Interviewer: A loop phenylalanine, ringed by antibody side chains, marks this site on 3-aminobutyryl-CoA ammonia lyase from Acetoanaerobium sticklandii.

The target sequence is: MKSVLKIRMSAHDAHYGGGLVDGARMLQLFGDVATELLIMNDGDEGLFKAYDMVEFMAPVFAGDYIEVEGSITEQGNTSRKMIFEARKVIVPRTDINDSACDVLETPIVVCRASGTCVVPKDKQRK

The starting antibody Fv is: VH: QITLKESGPTLVKPTQTLTLTCTVSGFSVINAFINWIRQPPGKALEWLGVIIEGGRTFYNAAFMSRLTITKDNSKNQVVLTMNNMDPVDTATYYCARMKYLSGTLALDYWGQGTLVTVSS VL: DIQMTQSPSSLSASVGDRVTITCKASQDIKSHLAWYQQKPGKAPKLLIYDASTRYTGVPDRFSGSGYGTDFTFTISSLQPEDIATYFCQQGLNIYLTFGQGTKLEIK

Predicted starting complex, target first:
């Protein structure tokens, strides 16, 4: 079971010089993907309990398109273990002009994470 | 093995344009962050700029009016062009790879550098 | 523009001494600071990133600490091969800046 979200990084997402997006933005997107997975699996938004690994692998800039993918890797009575990956898939070509963009032939992994979500038994609808 | 090597003229006259080439081996420049840094003799390092994936560039504001950084993915090369050279621009010029290390932008591999002398 | 100021500008110490170099940022850079070693006539080498994390292959005698604006680099027991100039560098944003350097010599 997979969830995929694609989003363009806005100027509002950029917090550092040069349009650099804070790594925390990727964790917000992982939370959104996790919520969709819990809804599909259990019929409830659930709770994100904890990350056990977060790795920031490449910087993200305003104007980048980020594809975020998540999946459930282990299902317990109330626990749902998940893995996440964020990839840069479209980048601006401001060296050409202010509206040029490229679809990357090979997406660039920008963040990976793993964690655990929970859905209490009294809230599981599946 | 990862290497970067700077090449180009070692002597330039005032007002001329400097062109330096960084040739990269052991990784592709396609998605790499390749920086140019210079060091005047006996002085501190000065960051000039960087080219990143998609050909985007970021320049030091003090130099941006006379700097251009480009790349040729097929040759695995990055090129620095600096117009209107002056004797104060005499320095060793380095190219270096930037990495995102636990949220820190840092330069993990450097070329050996090339000394460029600007004199009449 | 984030300015980086190192202290001292030069330092003499004996083999076996503990050496401390400081670096101050003009604004909060969190932990996003790197330290470099540059031996005479050579390119800089990355020693420490993220204020305190040693780069691969860097000996344990090299360490870093700090957060925000005040950072410290330490060599716990100076060795003869540690003769070099040491630089700090902020890596918070894409516009990198370096400290002016600290020249380290052996007495």
């Amino acid at each position: 079971m997979k969830s995929v979200l694609k989003i363009r990084m806005s100027a509002h997402d950029a917090h550092y010089g040069g349009g650099l997006v804070d790594g925390a933005r990727m964790l917000q997107l992982f939370g959104d993907v996790a919520t969709e997975l819990l809804i599909m699996n259990d019929g409830d938004e659930g709770l994100f309990k904890a990350y056990d690994m977060v790795e920031f692998m490449a910087p993200v800039f305003a104007g980048d398109y980020i594809e975020v993918e998540g999946s459930i890797t282990e299902q317990g009575n109330t626990s749902r273990k998940m893995i996440f990956e964020a990839r840069k898939v479209i980048v601006p070509r401001t060296d050409i002009n202010d509206s040029a963009c490229d679809v990357l032939e090979t997406p660039i992994v920008v963040c990976r994470a793993s964690g655990t979500c929970v859905v209490p038994k009294d809230k599981q609808r599946k | 093995q990862i290497t970067l090597k700077e090449s180009g003229p070692t002597l330039v006259k005032p007002t001329q344009t400097l062109t330096l080439t960084c040739t990269v081996s052991g990784f592709s420049v396609i998605n790499a962050f390749i920086n140019w840094i210079r060091q005047p003799p006996g002085k501190a390092l000065e960051w000039l700029g960087v080219i990143i994936e998609g050909g985007r560039t970021f320049y030091n504001a003090a130099f941006m009016s006379r700097l251009t950084i480009t790349k040729d993915n097929s040759k695995n090369q990055v090129v620095l062009t600096m117009n209107n050279m002056d004797p104060v621009d005499t320095a060793t010029y380095y190219c270096a790879r930037m990495k995102y290390l636990s949220g820190t932008l840092a330069l993990d591999y450097w070329g050996q550098g090339t000394l460029v002398t600007v004199s009449s | 523009d984030i300015q980086m100021t190192q202290s001292p500008s030069s330092l003499s110490a004996s083999v076996g001494d503990r050496v401390t170099i400081t670096c101050k940022a003009s604004q909060d850079i969190k932990s996003h600071l790197a330290w470099y070693q540059q031996k005479p006539g050579k390119a800089p080498k990355l020693l420490i990133y993220d204020a305190s994390t040693r780069y691969t292959g860097v000996p344990d005698r090299f360490s870093g600490s700090g957060y925000g604006t005040d950072f410290t680099f330490t060599i716990s027991s100076l060795q003869p091969e540690d003769i070099a100039t040491y630089f700090c560098q902020q890596g918070l944003n894409i516009y990198l800046t370096f400290g002016q350097g600290t020249k380290l010599e052996i007495k």

How do they meet?

Designer: Every structure and binding outcome here comes from computation, not measurement. Antibody residues carry HC or LC for heavy or light chain, numbered sequentially along each, and unprefixed residues are the target's. That phenylalanine, Phe61, touches HC Phe33, HC Ile52, HC Arg56, HC Phe58 and LC Ile94. HC Glu53 and HC Arg56 form salt bridges, HC Tyr100 covers a patch around Pro59, and the LC meets Tyr16, Gly17 and Gly18.

Interviewer: In the first round, does HC Ile30Thr/Phe33Tyr/Phe58His enhance predicted affinity over the start?

Designer: No, it is comparable, so the start remains the running best. HC position 30 makes no steady contact either way, and HC Tyr33 still lies against Pro59 and Phe61. HC His58 keeps Gly18 but loses Phe61, while HC Glu53 loses its packing on Lys88 and Ile108, at no evident net cost.

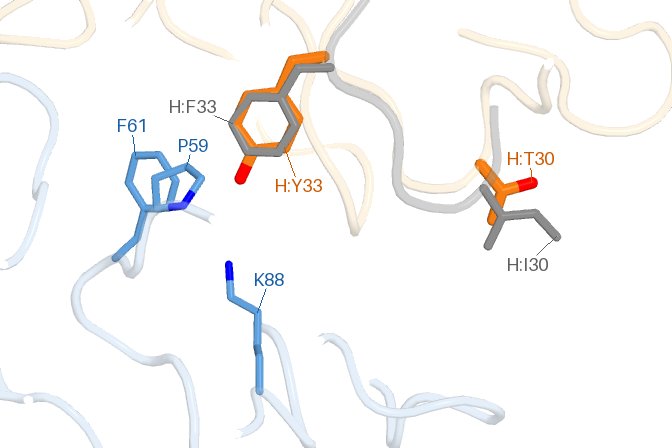
HC Phe33Tyr and Ile30Thr are shown with target Pro59, Phe61 and Lys88, with old side chains gray, new ones orange and target residues blue. Throughout, dashed lines are the polar contacts of just the one model drawn; only those that persist from model to model count as bonds in the text.

Interviewer: What is the expected outcome of HC Arg56Asn/Tyr100Trp with LC Tyr95Asn?

Designer: Greatly diminished predicted binding, with no reliable pose. HC Arg56 had paired with Asp64, HC Tyr100 had covered Phe56, Ala58 and Pro59, and LC Tyr95 had rested on Gly17 and Gly18. With separate patches disturbed together, no single mutation can take the blame.

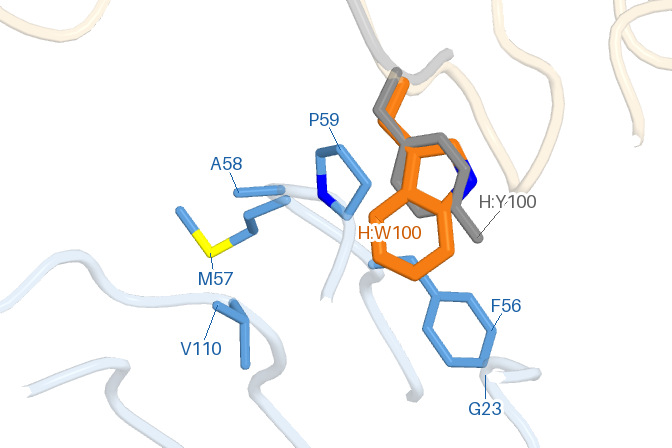
HC Tyr100Trp is shown with target Phe56, Met57, Ala58 and Pro59.

Interviewer: Is HC Asn31Ser/Phe33Tyr expected to keep, gain or lose binding?

Designer: Likely to keep it. In the first HC loop, serine touches Ile108 as asparagine did, and tyrosine preserves the ring contacts with Pro59 and Phe61. Both are conservative changes, and neither is carried forward.

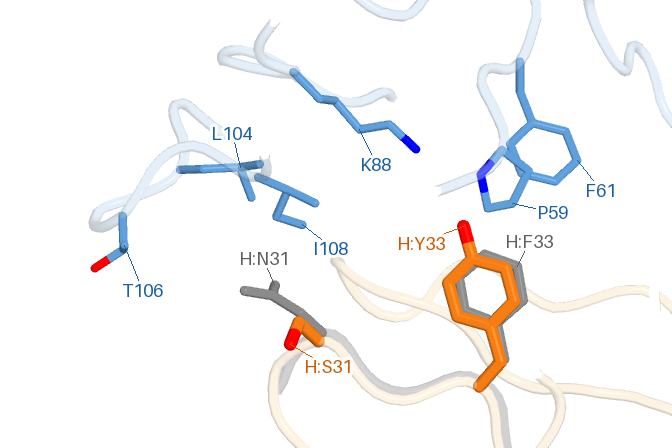
HC Asn31Ser/Phe33Tyr is shown with target Pro59, Phe61 and Ile108.

Interviewer: What would you expect HC Phe33Tyr alone to do to binding strength?

Designer: Probably nothing. Either ring sits against Pro59 and Phe61, and the added hydroxyl finds no hydrogen-bond partner on the target in this model.

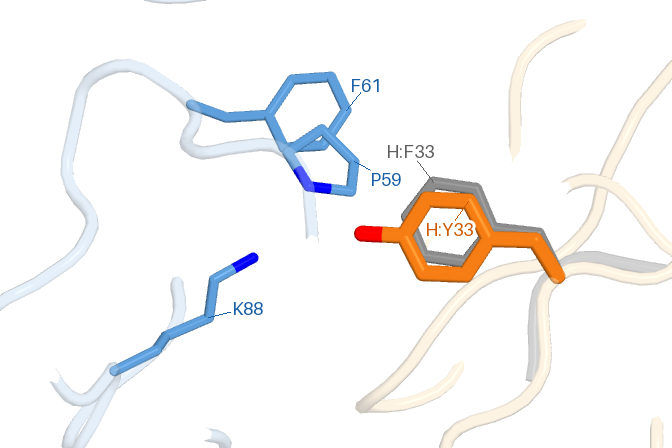
HC Phe33Tyr is shown with target Pro59, Phe61 and Lys88.

Interviewer: Should I expect HC Phe58Tyr to leave binding intact, or change it?

Designer: The prediction leaves it intact. Tyrosine meets Gly18 and Phe61 as phenylalanine did, suggesting that the shared ring does the work. HC Arg56 loses contact with Pro92, and the start is still the running best.

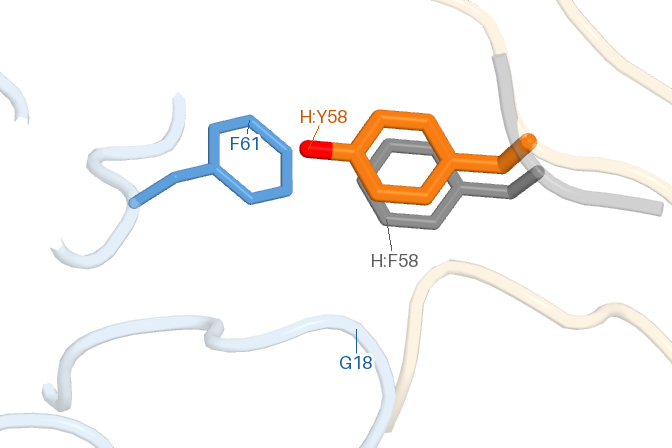
HC Phe58Tyr is shown with target Gly18 and Phe61.

Interviewer: Does HC Phe58Asn with LC Leu92Gln/Asn93Leu enhance predicted affinity?

Designer: No, it is greatly diminished. HC Asn58 loses Phe61 and only grazes Gly18. Both LC positions still touch Tyr16, but LC Leu93 gives up Gly17. The second HC loop also changes partners, with HC Gly54 bonding to Thr94 instead of Arg93. Losing the ring at HC position 58 is a plausible cause, since histidine and tyrosine are tolerated, but the LC mutations may contribute.

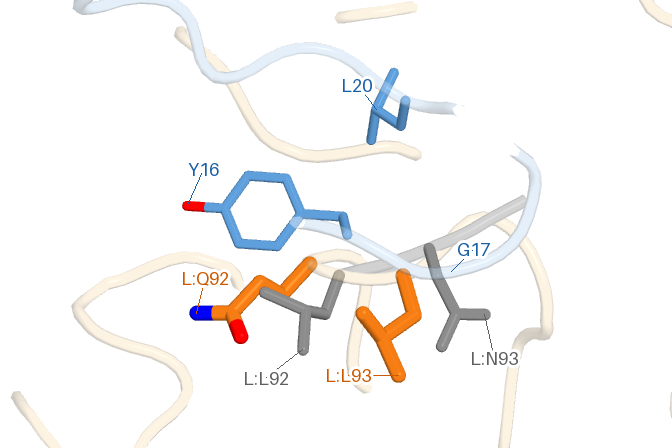
LC Leu92Gln/Asn93Leu is shown with target Tyr16, Gly17 and Leu20.

Interviewer: What is the expected outcome of LC Leu92Phe?

Designer: Probably unchanged binding. Phenylalanine takes over leucine's contact with Tyr16, and the larger side chain brings no clear advantage. Elsewhere, HC Leu105 gains Pro59 while HC Arg56 loses Pro92.

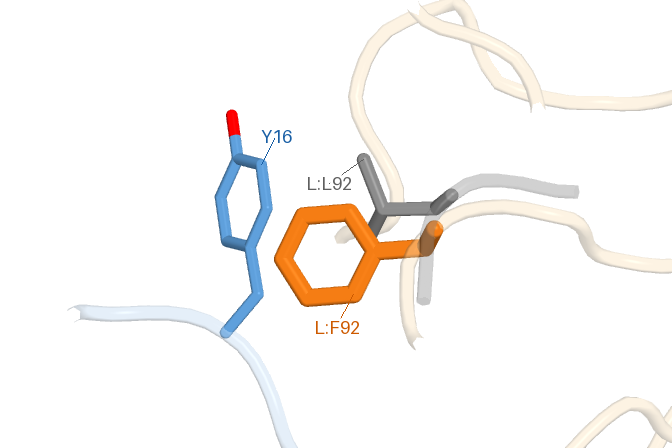
LC Leu92Phe is shown with target Tyr16.

Interviewer: Is HC Gly55Asn/Thr57Lys with LC Leu92Tyr expected to keep, gain or lose binding?

Designer: Likely to gain slightly, and it becomes the running best. HC Gly55 only brushed Arg93 and Asp95, whereas asparagine rests against Asp95 and hydrogen-bonds to it, as suits an amide beside a carboxylate. HC Lys57 just reaches Asp95, where threonine had no steady contact, and LC Tyr92 stays on Tyr16. HC Tyr100 adds Met57, HC Leu105 adds Pro59, and LC Lys30 forms a salt bridge with Asp22, so the source of the gain is uncertain.

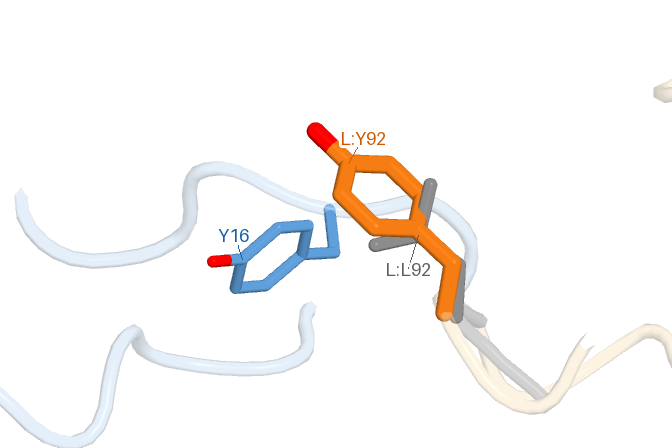
LC Leu92Tyr is shown with target Tyr16.

Interviewer: What would you expect HC Phe33Tyr with LC Lys30Glu/Asn93Glu to do to binding?

Designer: Probably strengthen it slightly, so all three are carried forward. LC Glu30 gives up the Asp22 salt bridge, but keeps a hydrogen bond to Tyr16 and now leans against that residue. LC Glu93 still touches Gly17, and neighbouring LC Ile94 gains a backbone-to-backbone hydrogen bond there. HC Tyr33 keeps the same partners and was neutral alone, which points tentatively to the LC pair.

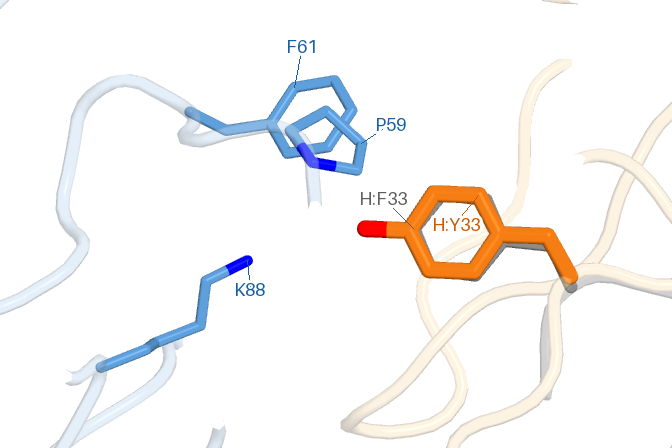
HC Phe33Tyr is shown with target Pro59, Phe61 and Lys88.

Interviewer: Should I expect LC Tyr92Leu to leave binding intact, or change it?

Designer: Expect a slight change for the better, giving a new running best. The restored leucine contacts Tyr16 as tyrosine did, and LC Glu93 gains a hydrogen bond to the Gly17 backbone. Leucine may let this loop settle more comfortably. This also suggests that the earlier gain involving LC Tyr92 came from the accompanying HC mutations.

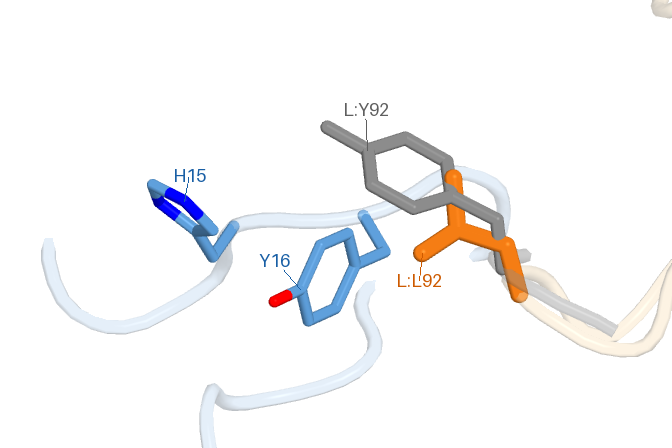
LC Tyr92Leu is shown with target His15 and Tyr16.

Interviewer: Does HC Asn55Arg with LC Ile94Thr enhance predicted affinity over the running best?

Designer: No, it is diminished. HC Arg55 loses the hydrogen bond to Asp95 and brings positive charge close to Arg93, whose bond with HC Gly54 disappears. LC Thr94 keeps Phe61 and adds a hydrogen bond to the Gly17 backbone. Charge repulsion is a reasonable explanation, though a less hydrophobic neighbour for Phe61 could also matter.

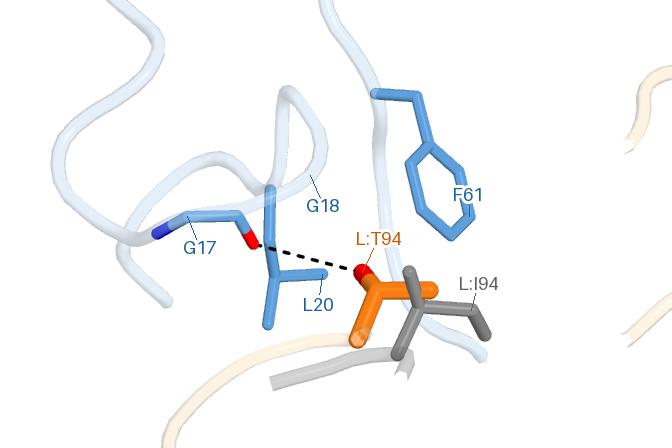
LC Ile94Thr is shown with target Gly17, Gly18, Leu20 and Phe61.

Interviewer: What is the expected outcome of HC Ile52Leu with LC Leu92Tyr?

Designer: Probably diminished binding. The new side chains still touch Phe61 and Tyr16 respectively, but HC Tyr33 trades Phe61 for a hydrogen bond to Lys88, and HC Asn55 loses its bond to Asp95. Leucine's different branching may unsettle its HC neighbours. However, LC Tyr92 is already slightly disfavoured, so it probably shares the cost.

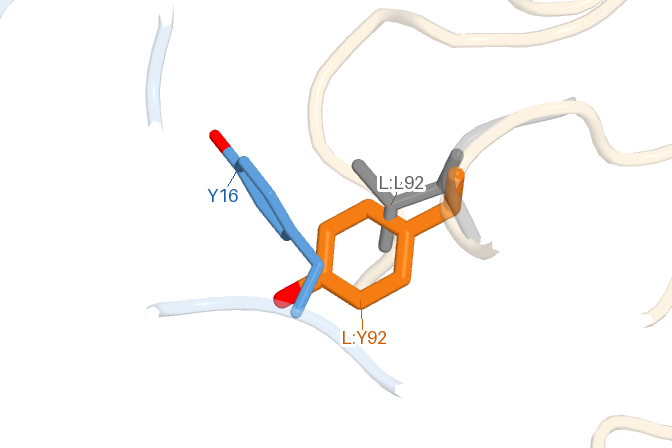
LC Leu92Tyr is shown with target Tyr16.

Interviewer: Is HC Tyr33Leu with LC Glu93Asn expected to keep, gain or lose binding?

Designer: Likely to keep it. HC Leu33 leaves Phe61 and scarcely reaches Pro59. LC Asn93 touches Tyr16 and Gly17, but the hydrogen bonds from LC positions 93 and 94 to Gly17 vanish. The contacts do not explain why these losses cost so little.

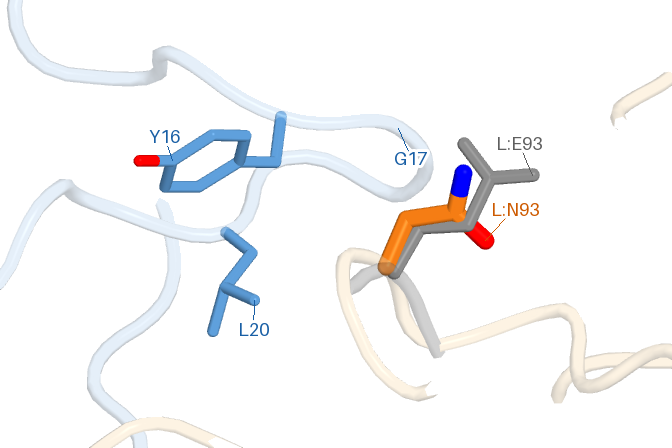
LC Glu93Asn is shown with target Tyr16, Gly17 and Leu20.

Interviewer: What would you expect HC Tyr100Phe with LC Glu93Asn to do to binding?

Designer: Probably nothing. In the third HC loop, phenylalanine covers the same stretch from Phe56 to Pro59, so the hydroxyl looks dispensable. The hydrogen bonds to Gly17 disappear again, as does the one from HC Gly54 to Arg93, suggesting that none is essential.

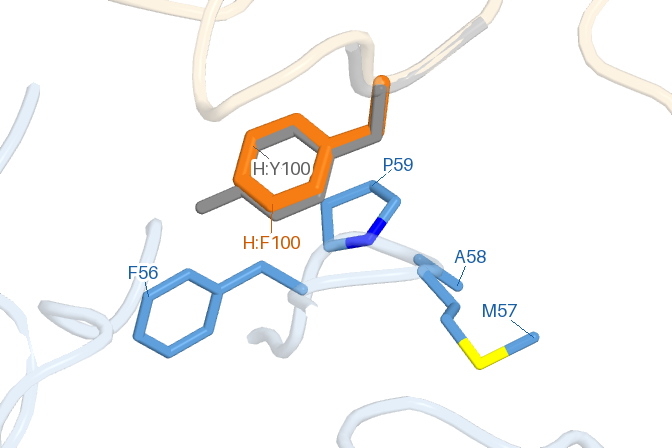
HC Tyr100Phe is shown with target Phe56, Met57, Ala58 and Pro59.

Interviewer: Should I expect HC Gly54Gln/Ser102Ile to leave binding intact, or change it?

Designer: Expect it to stay intact. HC Gln54 keeps the backbone bond to Arg93, reaches Val91 and Leu104, and hydrogen-bonds to Asp102. HC position 102 only skims Phe56 either way. The additions may be offset, because HC Arg56 leaves Phe61 and LC Glu30 comes near the similarly charged Asp22.

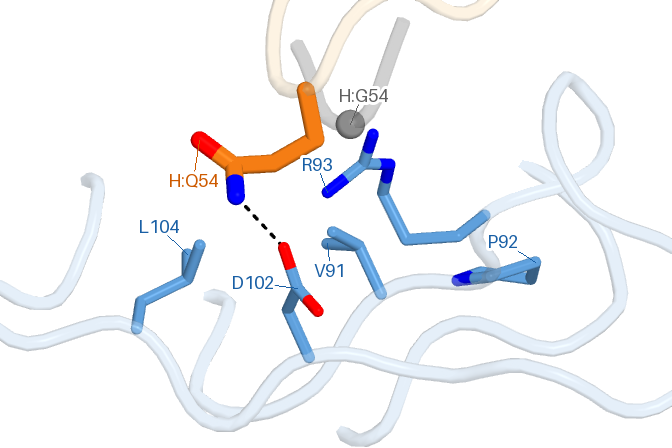
HC Gly54Gln is shown with target Val91, Arg93, Asp102 and Leu104.

Interviewer: Does HC Asn55Gln/Arg56Ile enhance predicted affinity?

Designer: No, it falls sharply. HC Gln55 lies against Arg93 instead of bonding to Asp95. HC Ile56 keeps Pro92 but loses Phe61 and the Asp64 salt bridge, having neither arginine's reach nor its charge. Both target aspartates lose these partners, which probably explains the drop, though their shares cannot be separated.

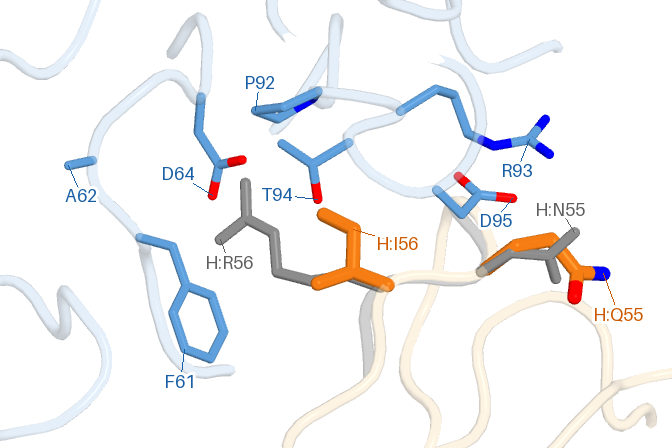
HC Asn55Gln/Arg56Ile is shown with target Phe61, Asp64, Pro92, Arg93 and Asp95.

Interviewer: What is the expected outcome of HC Leu105Phe?

Designer: Probably unchanged binding. The ring settles against Leu20 and Pro59, which leucine only brushed. Meanwhile HC Tyr33 loses Phe61, HC Arg56 loses Pro92, and LC Glu30 packs less against Tyr16, so the added bulk seems merely to redistribute contact.

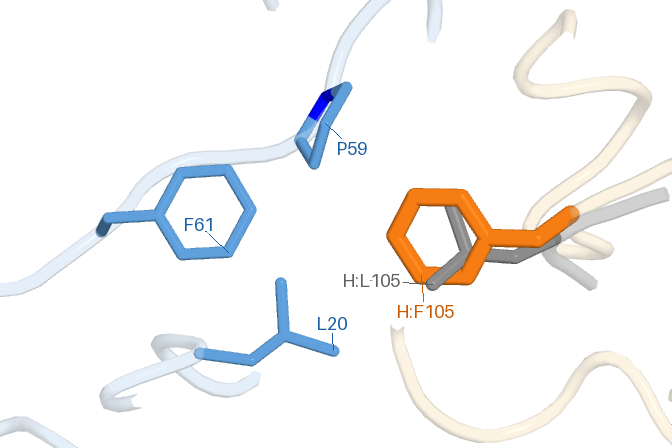
HC Leu105Phe is shown with target Leu20, Pro59 and Phe61.

Interviewer: Is HC Glu53Leu/Arg56Ile/Tyr100Leu expected to keep, gain or lose binding?

Designer: Likely to lose a great deal, and no dependable pose emerges. Aliphatic side chains cannot replace the salt bridges to Lys88 and Asp64, and the ring over Phe56 to Pro59 is gone too. Every variant lacking HC Arg56 fares far worse in the predictions, although none changes it alone.

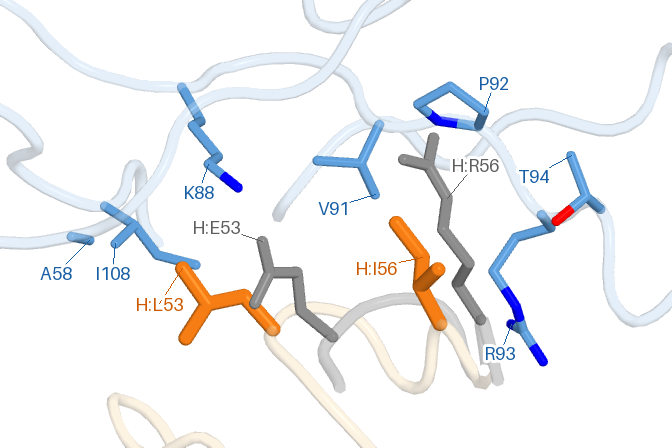
HC Glu53Leu/Arg56Ile is shown with target Lys88, Val91, Pro92 and Ile108.

Interviewer: What would you expect HC Glu53Asp with LC His32Lys to do to binding?

Designer: Probably strengthen it slightly, and both are kept. The shorter HC Asp53 retains the Lys88 salt bridge and the Ile108 contact, while still sitting near negatively charged Asp64. LC Lys32 just grazes Tyr16, where histidine had no steady contact, and LC Glu93 loses its hydrogen bond to Gly17. These contacts offer no clear reason for the gain.

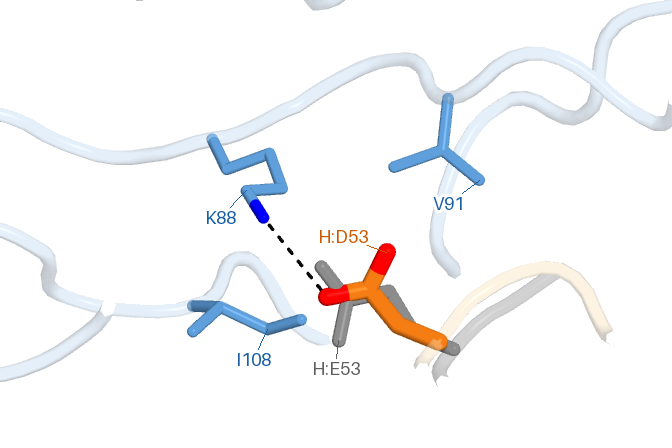
HC Glu53Asp is shown with target Lys88, Val91 and Ile108.

Interviewer: Which design ranks best overall?

Designer: The one from that last round: VH: QITLKESGPTLVKPTQTLTLTCTVSGFSVINAYINWIRQPPGKALEWLGVIIDGNRKFYNAAFMSRLTITKDNSKNQVVLTMNNMDPVDTATYYCARMKYLSGTLALDYWGQGTLVTVSS VL: DIQMTQSPSSLSASVGDRVTITCKASQDIESKLAWYQQKPGKAPKLLIYDASTRYTGVPDRFSGSGYGTDFTFTISSLQPEDIATYFCQQGLEIYLTFGQGTKLEIK

It carries HC Phe33Tyr/Glu53Asp/Gly55Asn/Thr57Lys and LC Lys30Glu/His32Lys/Asn93Glu. Each step is slight, yet its predicted binding is far better than the start's, and the interface is modelled with confidence.

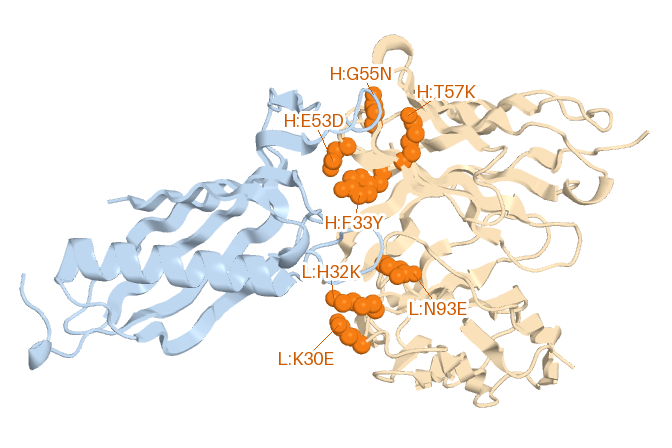
The whole final complex is shown with the target pale blue, the binder pale orange and side chains that differ from the start as orange spheres.

Interviewer: What does this target want from a binder?

Designer: The predictions favor a second HC loop that complements the target's charges: an acid at HC position 53 for Lys88, HC Asn55 for Asp95, and HC Arg56 for Asp64. Around Phe61 they favor hydrophobic support from HC Ile52, LC Ile94 and a ring at HC position 58, while HC position 33 is more forgiving. Tyrosine or phenylalanine suits HC position 100, over Phe56 to Pro59. Along Tyr16 to Gly18, the best design uses LC Glu30, LC Leu92, LC Glu93 and LC Tyr95, with leucine slightly preferred to tyrosine at LC position 92.

They argue against stripping the charges from that HC loop, putting arginine near Arg93, or replacing the rings at HC positions 58 and 100 with smaller, non-aromatic side chains, though these cautions all come from combined mutations. Added bulk at HC position 54 or 105 makes new contacts without a predicted benefit.